Designing a minibinder against a DUF4367 domain

The starting design is a 65-residue minibinder that lies against a DUF4367 domain-containing protein from Methanomicrobiales. All structures and binding effects here come from a model, and none has been measured.

Target sequence: MTCFIIISIGIAGCTSQAPSASTTSTIEPSEMILQTSEIPVNFTLVEKGDRNVSEMNEWALDHGWKKGYYAVYLNNDPGSLPGTVIEQSLSVYPTENITLIIPNTVNSWKNWTIEENNVNLTYEELTLPTIGDSSAALRVSNKTDSTQEYLITFVKKDVFQNIWTNGTATDYETAKQLAGIAAAKIK

Starting binder sequence: RYRFDPVDDDDDVVVPLESEFPEYKPRKVNITELARRASSSSPDPPSRAYALYLLLRYEESVRRR

Predicted starting complex, target first:
Amino acid sequence: MTCFIIISIGIAGCTSQAPSASTTSTIEPSEMILQTSEIPVNFTLVEKGDRNVSEMNEWALDHGWKKGYYAVYLNNDPGSLPGTVIEQSLSVYPTENITLIIPNTVNSWKNWTIEENNVNLTYEELTLPTIGDSSAALRVSNKTDSTQEYLITFVKKDVFQNIWTNGTATDYETAKQLAGIAAAKIK
Amino acid sequence: RYRFDPVDDDDDVVVPLESEFPEYKPRKVNITELARRASSSSPDPPSRAYALYLLLRYEESVRRR
Repeated sequence: MTCFIIISIGIAGCTSQAPSASTTSTIEPSEMILQTSEIPVNFTLVEKGDRNVSEMNEWALDHGWKKGYYAVYLNNDPGSLPGTVIEQSLSVYPTENITLIIPNTVNSWKNWTIEENNVNLTYEELTLPTIGDSSAALRVSNKTDSTQEYLITFVKKDVFQNIWTNGTATDYETAKQLAGIAAAKIK
Repeated sequence: RYRFDPVDDDDDVVVPLESEFPEYKPRKVNITELARRASSSSPDPPSRAYALYLLLRYEESVRRR
């Protein structure tokens, strides 16, 4: 992620420009969460907070994890147990490490679905419009209870973010809308 | 403070949440505290609802191994 060939300047300006201040977010992760008015009306905020370094694994620390925030929204209606969840998690990493995170996230989810105890899960990578600087989307379907999980994972500037949904009260279009809104808050 | 409180908590269980990939250590939660939060005497409905969600995810994981 050093010199970028995508340079709009001519040969005298073909030198890579140092990333401007725009490669580093200027607001705190807590200011980037989805607001109640931006989530489906049937969901309620049930938890939010700073992510603690003591909760991060060695992989995150090795990639230079600095800080993060999360929010959890839950819909228990109409009696679909254990309910449908929307979770937003944000992390700040050094920009030189940001390009590695999405492939590793996608691989972790894929590997989880092929574990021996998960024979009723199916994994599918989804087409995703441009969100942030780089993004990926996937769906995991559980054949046993007909539930679906969606993950939209993206980076913008030095922020890595996951939008995760699990349950029957969401769909891919909702997950995409939420991810787009969340990406717009990263400044 | 009692020196026994931080050594071991037999009520801690792992709630398998795939949203932890790839950043988190496996999350341990106190099952007695979850049960308290999930009771109808919980101080607010959102906290009760989330505790119930986590208990149901834990129960599912135990049933599936």

The binder touches the target mainly through a loop and its second helix. In the loop, F21 rests against target W109 and W112, P22 meets target T105, E23 forms a salt bridge with target R51, and K25 runs along target S54 to N57. On the helix, P46 and Y50 sit by target V46, while Y53 and L56 cover a nonpolar patch around target P82. Each design below mutates the baseline, meaning the best binder so far, and is compared with it.

The first design, Y24H/K25L/A49E/E60W, comes out far behind in the prediction. The model cannot place it reliably, so only the old contacts can guide us. In the loop, K25 hydrogen bonds to the backbone of target S54 and E55, and the Y24 backbone bonds to target N57. Leucine lacks lysine's polar tip, and on the helix E49 would put a charge near target L74. Either might cost something, but the four mutations cannot be separated.

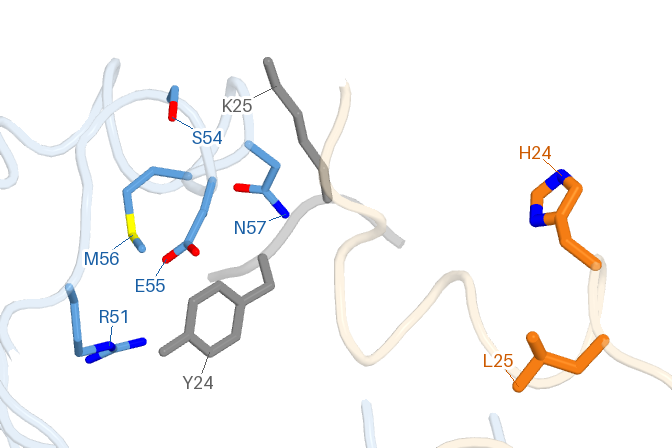
K25L and Y24H are laid onto the baseline pose near target R51 and S54 to N57, with old side chains gray, new ones orange and target residues blue. Each close-up shows one of several predicted models, with close polar atoms joined by dashes; the text goes by what most predictions agree on, which may be fewer bonds.

With P22I/Y50V, computed binding drops sharply, and again no dependable pose emerges. P22 restricts the loop's backbone while touching target T105, and the helix residue Y50 spreads its ring over target V46, E47 and V72. Both replacements are hydrophobic, but isoleucine probably loosens the loop and valine has much less reach than tyrosine.

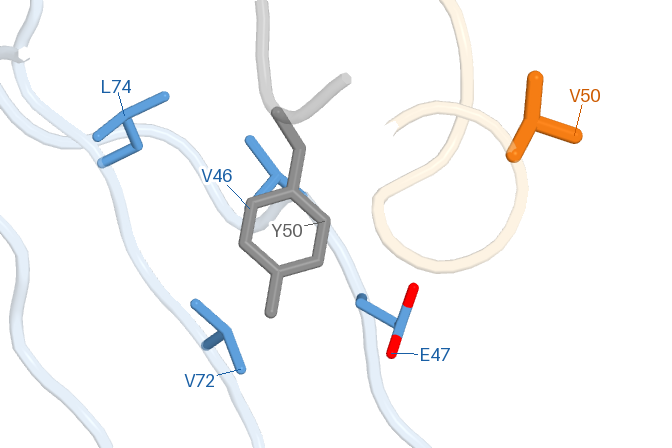
Y50V is overlaid on the baseline pose beside target V46, E47, V72 and L74.

F21G/Y53L also falls far behind in the prediction, with its position on the target uncertain. It removes an aromatic ring from each half of the interface: F21 from target W109 and W112, and Y53 from target L74, P82 and V85. Glycine offers no side chain and leucine a smaller surface, so lost nonpolar packing is a likely cause.

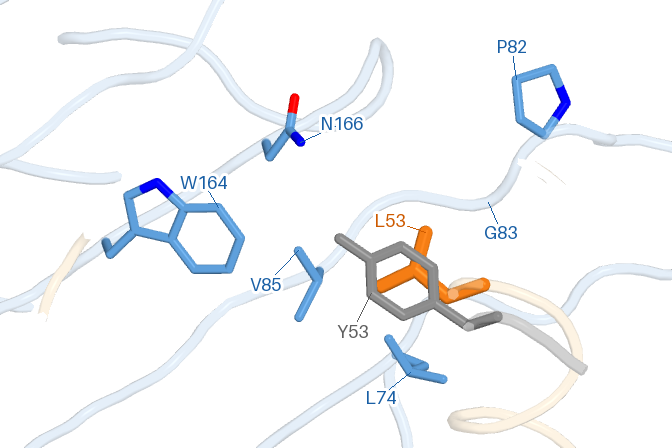
Y53L is shown with target L74, P82, G83 and V85.

Next is E20P/E23G, for which computed binding goes up. Loop residue E20 has no lasting contact, whereas P20 lies against target W164 and accepts a backbone hydrogen bond from target W109. G23 gives up the salt bridge to target R51 and the hydrogen bonds to target S91 and Y93, keeping only the backbone pairing with target N57. The binder shifts, and F21 moves toward target E87, S89 and N162. A stiff proline and a pliable glycine may together seat the loop better, even at the price of several polar contacts. This design becomes the baseline.

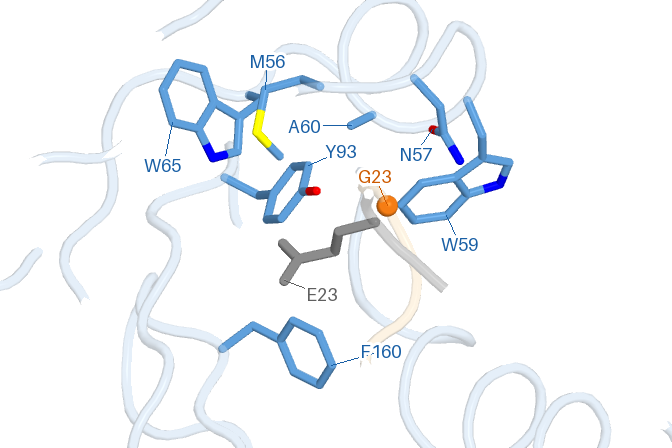
E23G is shown near target M56, N57, Y93 and F160.

P22Q/G23A sends computed binding steeply down and leaves no trustworthy pose. In the baseline, P22 nestles against target T105 and F160 while G23 pairs with the backbone of target N57. Glutamine makes the first site polar, and alanine narrows the backbone angles open to the second. Either could disturb the loop in its new seat.

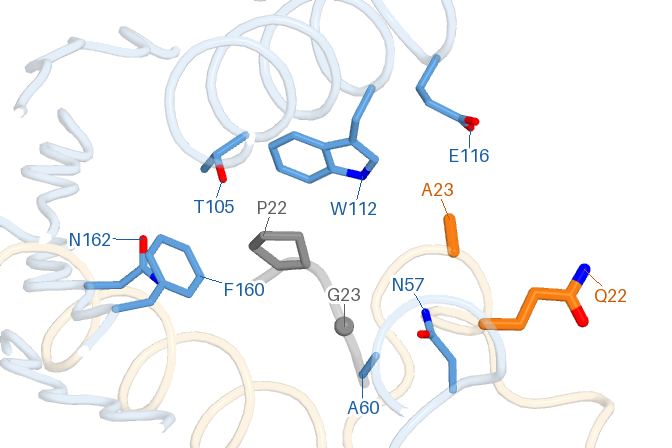
P22Q and G23A are superimposed on the baseline pose near target N57, A60, T105 and F160.

The prediction puts K25D/P46L/Y53I/R64N far behind, again without a settled pose. Aspartate at loop position 25 would bring negative charge close to target E55. On the helix, isoleucine replaces the Y53 ring over target L74 and V85, leucine adds bulk by target V46, and R64, which touches target W112, is shortened. Charge repulsion and the missing ring are both plausible causes.

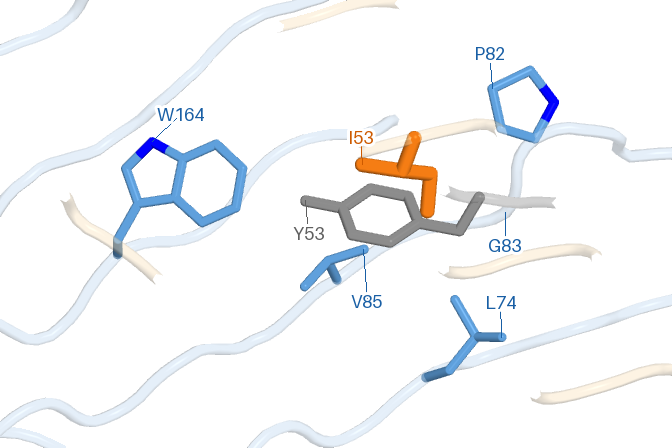
Y53I is shown beside target L74, P82, V85 and W164.

E18G/S19P/Y24E/P46A comes out ahead in the prediction. Where S19 has no stable partner, P19 lies against target W109 and W112, a suitable match because proline's ring stacks well on aromatic faces. G18, in the preceding strand, only grazes them. E24 turns tyrosine's hydrogen bond with target R51 into a salt bridge and still reaches target M56 and S89, while A46 keeps the contact with target V46. As the pose shifts, F21 regains target W109 and P20 loses its contacts. The stacking and the charge pair are the likeliest contributors, and all four mutations join the baseline.

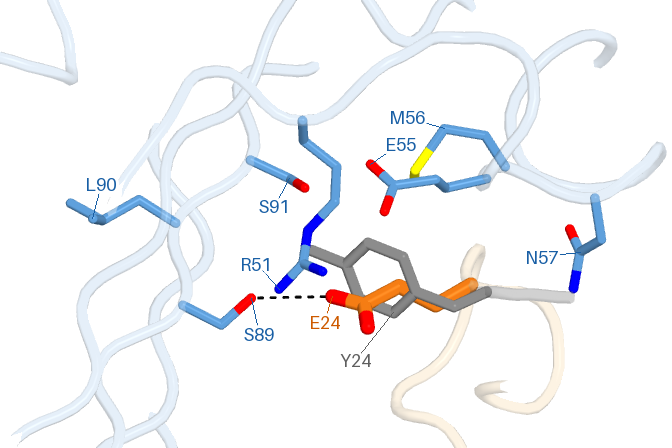
Y24E is shown with target R51, M56, N57 and S89.

Computed binding goes down a long way with P19S/E24G. S19 only brushes target W109 and E87, and G24 has no side chain to offer target R51 or S89. The binder moves, and F21 loses its hold on target W109, L151 and N162. This suggests that the two loop positions, taken together, also help keep the phenylalanine in place.

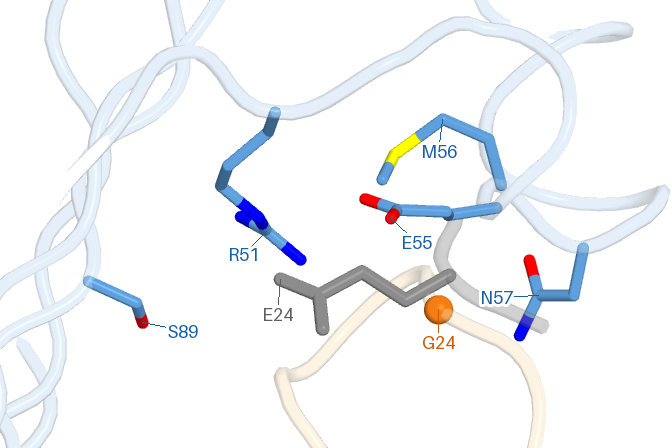
E24G is shown near target R51, E55, M56, N57 and S89.

K25R/A46F/A49I/R64H lands behind the baseline in the prediction. R25 keeps most of lysine's loop contacts. On the helix, F46 extends to target T44, I49 presses on target L74 and N76, and H64 hardly reaches target T144. These added contacts do not account for a loss, although the larger side chains may keep the helix from settling.

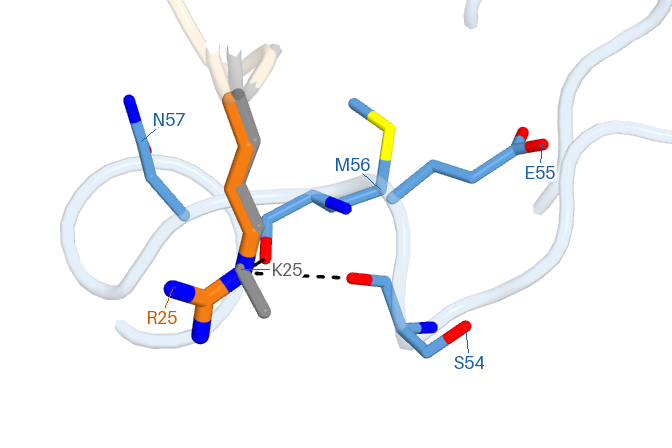
K25R is shown along target S54, E55, M56 and N57.

For P22K/E24P, computed binding goes down. K22 still touches target I101 and F160 and reaches target W59 and N104, but it leaves target T105 and brings a charge to a largely nonpolar site. P24 stays against target R51 and M56 without the salt bridge or the hydrogen bond to target S89. New contacts elsewhere, including a salt bridge from binder R27 to target E47, apparently do not compensate.

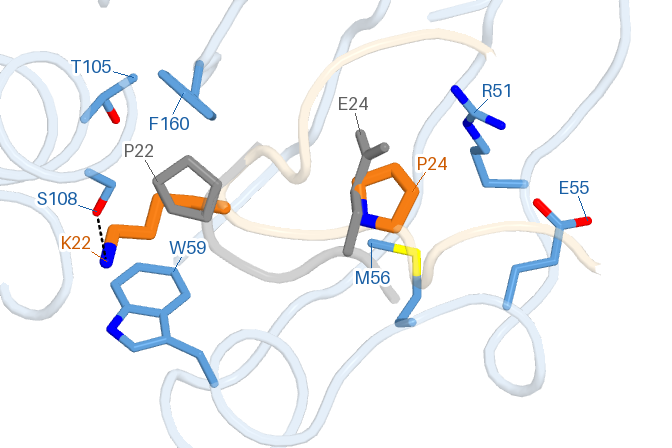
P22K and E24P are shown with target R51, M56, W59, T105 and F160.

L17M/K25R leaves computed binding essentially unchanged, and the baseline stays. In the second strand, methionine touches target W164 just as leucine does. Arginine, long and positive like lysine, preserves the hydrogen bonds to the backbone of target S54 and E55. Its tolerance here suggests that the earlier loss with K25R came from the accompanying helix mutations.

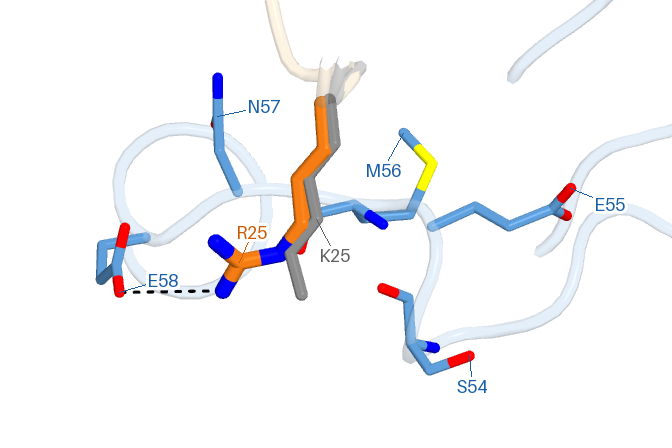
K25R is drawn beside target S54 to E58.

F21W/A46L/Y50F/E60D comes out behind in the prediction. W21 retains the phenylalanine's partners and adds target W164 and a hydrogen bond to target E87. On the helix, L46 reaches target T44, F50 covers the same residues as tyrosine, and D60 no longer sits near the like charge of target D145. The contacts look favorable and leave the result unexplained, though this is another setback involving a large side chain at binder position 46.

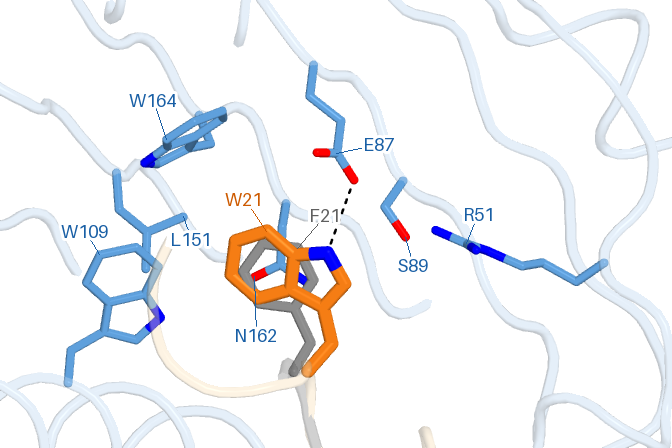
F21W is shown among target E87, S89, W109, L151, N162 and W164.

G18E/P19S/E24G/R57L brings a large fall in computed binding, and the model finds no convincing placement. It repeats the pair that removes the proline from target W109 and W112 and the salt bridge from target R51, which may be explanation enough. Leucine also cannot make the hydrogen bond that the binder's helix residue R57 gives to target N166.

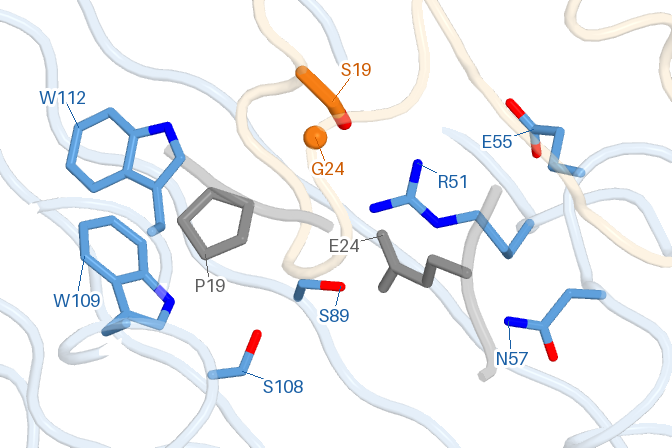
E24G and P19S are laid onto the baseline pose near target R51, S89, W109 and W112.

K25N/Y53V trails far behind in the prediction. N25 keeps much of the loop's hydrogen bonding to the target backbone, although it has no positive charge. V53, by contrast, scarcely reaches target L74, P82, G83 and V85, all of which tyrosine covers. The contacts point mainly to the missing ring, in line with the leucine and isoleucine designs, but position 53 is never changed alone.

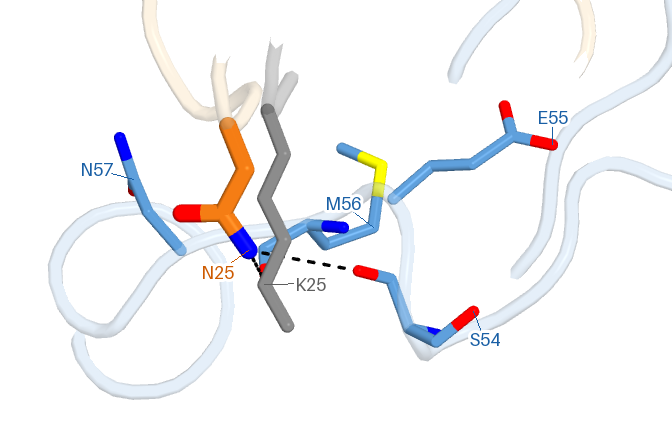
K25N is shown next to target S54, E55, M56 and N57.

With E24D/R57S, the prediction is about level, so neither mutation is kept. The shorter D24 maintains the salt bridge to target R51 while letting go of target M56 and S89. S57 loses the hydrogen bond to target N166 and is almost clear of target P82. The charge pair therefore seems to matter more than these other contacts.

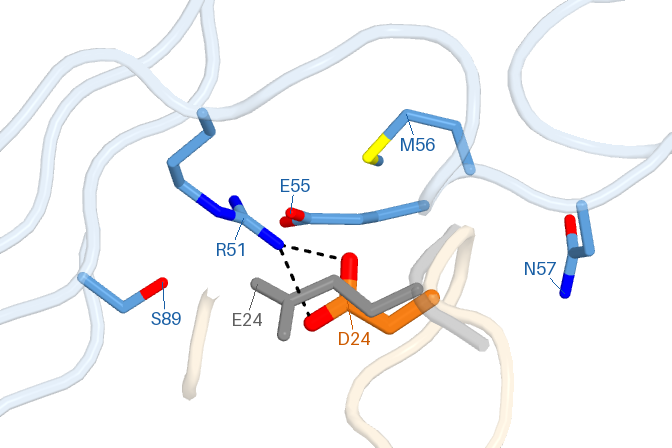
E24D is shown with target R51, M56, N57 and S89.

Computed binding holds roughly steady for G18P/R27F, and the baseline is retained. P18 fits against target W109, W112 and W164, while F27, in the third strand, forfeits arginine's salt bridge to target E87. A gain and a loss may cancel, or both may matter little.

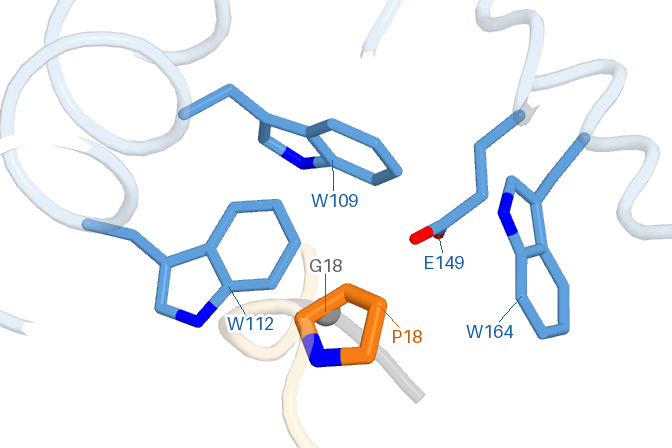
G18P is shown beside target W109, W112, E149 and W164.

P16L/L34A raises computed binding. Neither position, one in the second strand and one in the first helix, holds on to the target before or after. The changes appear elsewhere: binder R1 now touches target L121 and forms a salt bridge and a backbone hydrogen bond with target E149, while L17 leaves target W164. The effect is presumably indirect, perhaps an adjustment of the fold that brings the N-terminus to the target. Both mutations pass into the baseline.

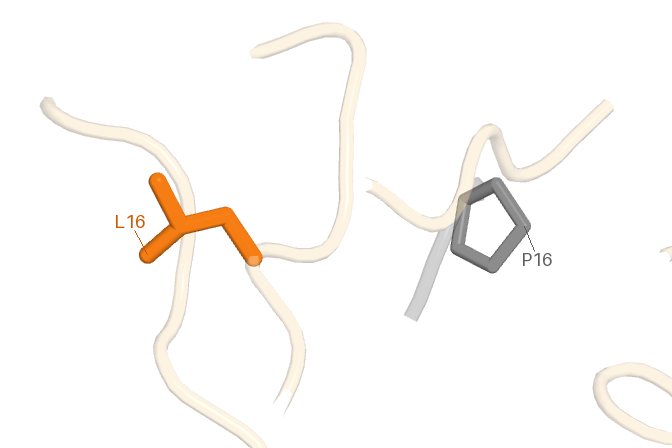
P16L is shown with the old binder laid onto the new pose and no target residue close enough to draw.

R37I/E60R comes out far behind in the prediction. Position 37, in the first helix, stays off the interface. R60 replaces a like-charge pairing with a salt bridge to target D145 and adds a hydrogen bond to the backbone of target L81. These contacts give no reason for the drop, and an effect of I37 on the binder's own fold is only a guess.

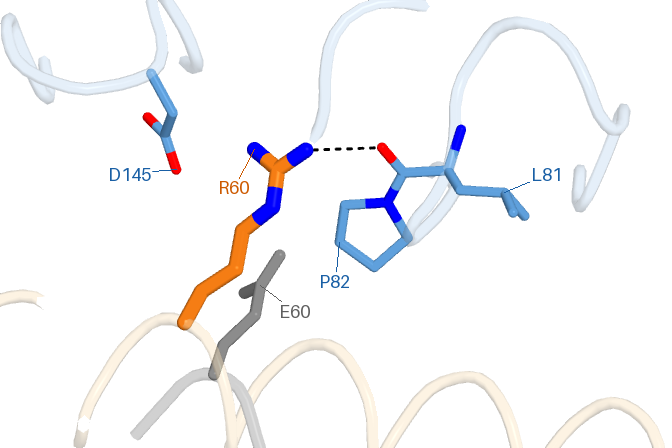
E60R is shown near target L81, P82 and D145.

The best design overall carries P16L/E18G/S19P/E20P/E23G/Y24E/L34A/P46A. Its computed binding is far above that of the start, and the model is confident in its interface.

Final binder sequence: RYRFDPVDDDDDVVVLLGPPFPGEKPRKVNITEAARRASSSSPDPASRAYALYLLLRYEESVRRR

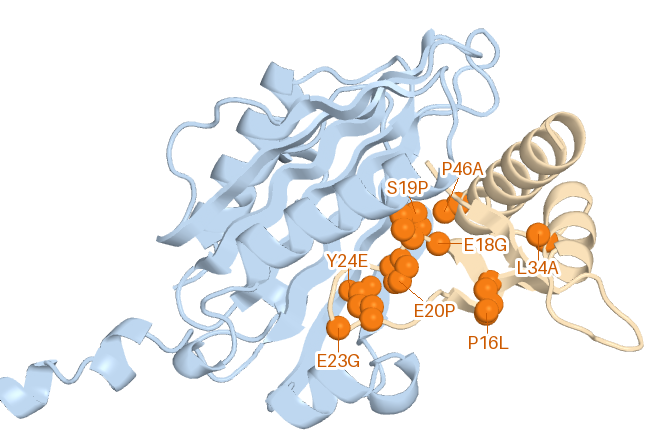
The final complex is shown with the target pale blue, the binder pale orange and the side chains that differ from the start as orange spheres.

The predictions favor a binder that grips this target with both loop and helix, though every inference rests on mutations made in groups. In the loop, they favor proline at 19 against target W109 and W112, phenylalanine at 21 among target W109, L151 and W164, proline at 22 by target T105 and F160, and glycine at 23 beside target N57. An acid at 24, glutamate or aspartate, suits target R51, and lysine or arginine at 25 suits the stretch around target E55. On the helix, they favor a small residue at 46 and tyrosines at 50 and 53, over the patches around target V72 and V85. At the N-terminus, binder R1 pairs with target E116 and E149. The predictions argue against shrinking the aromatic residues, replacing the prolines at 19 and 22, removing the acid at 24 together with a neighboring proline, and adding bulk at 46. They also warn against trusting an extra contact or salt bridge by itself, since several designs gain one and still lose computed binding.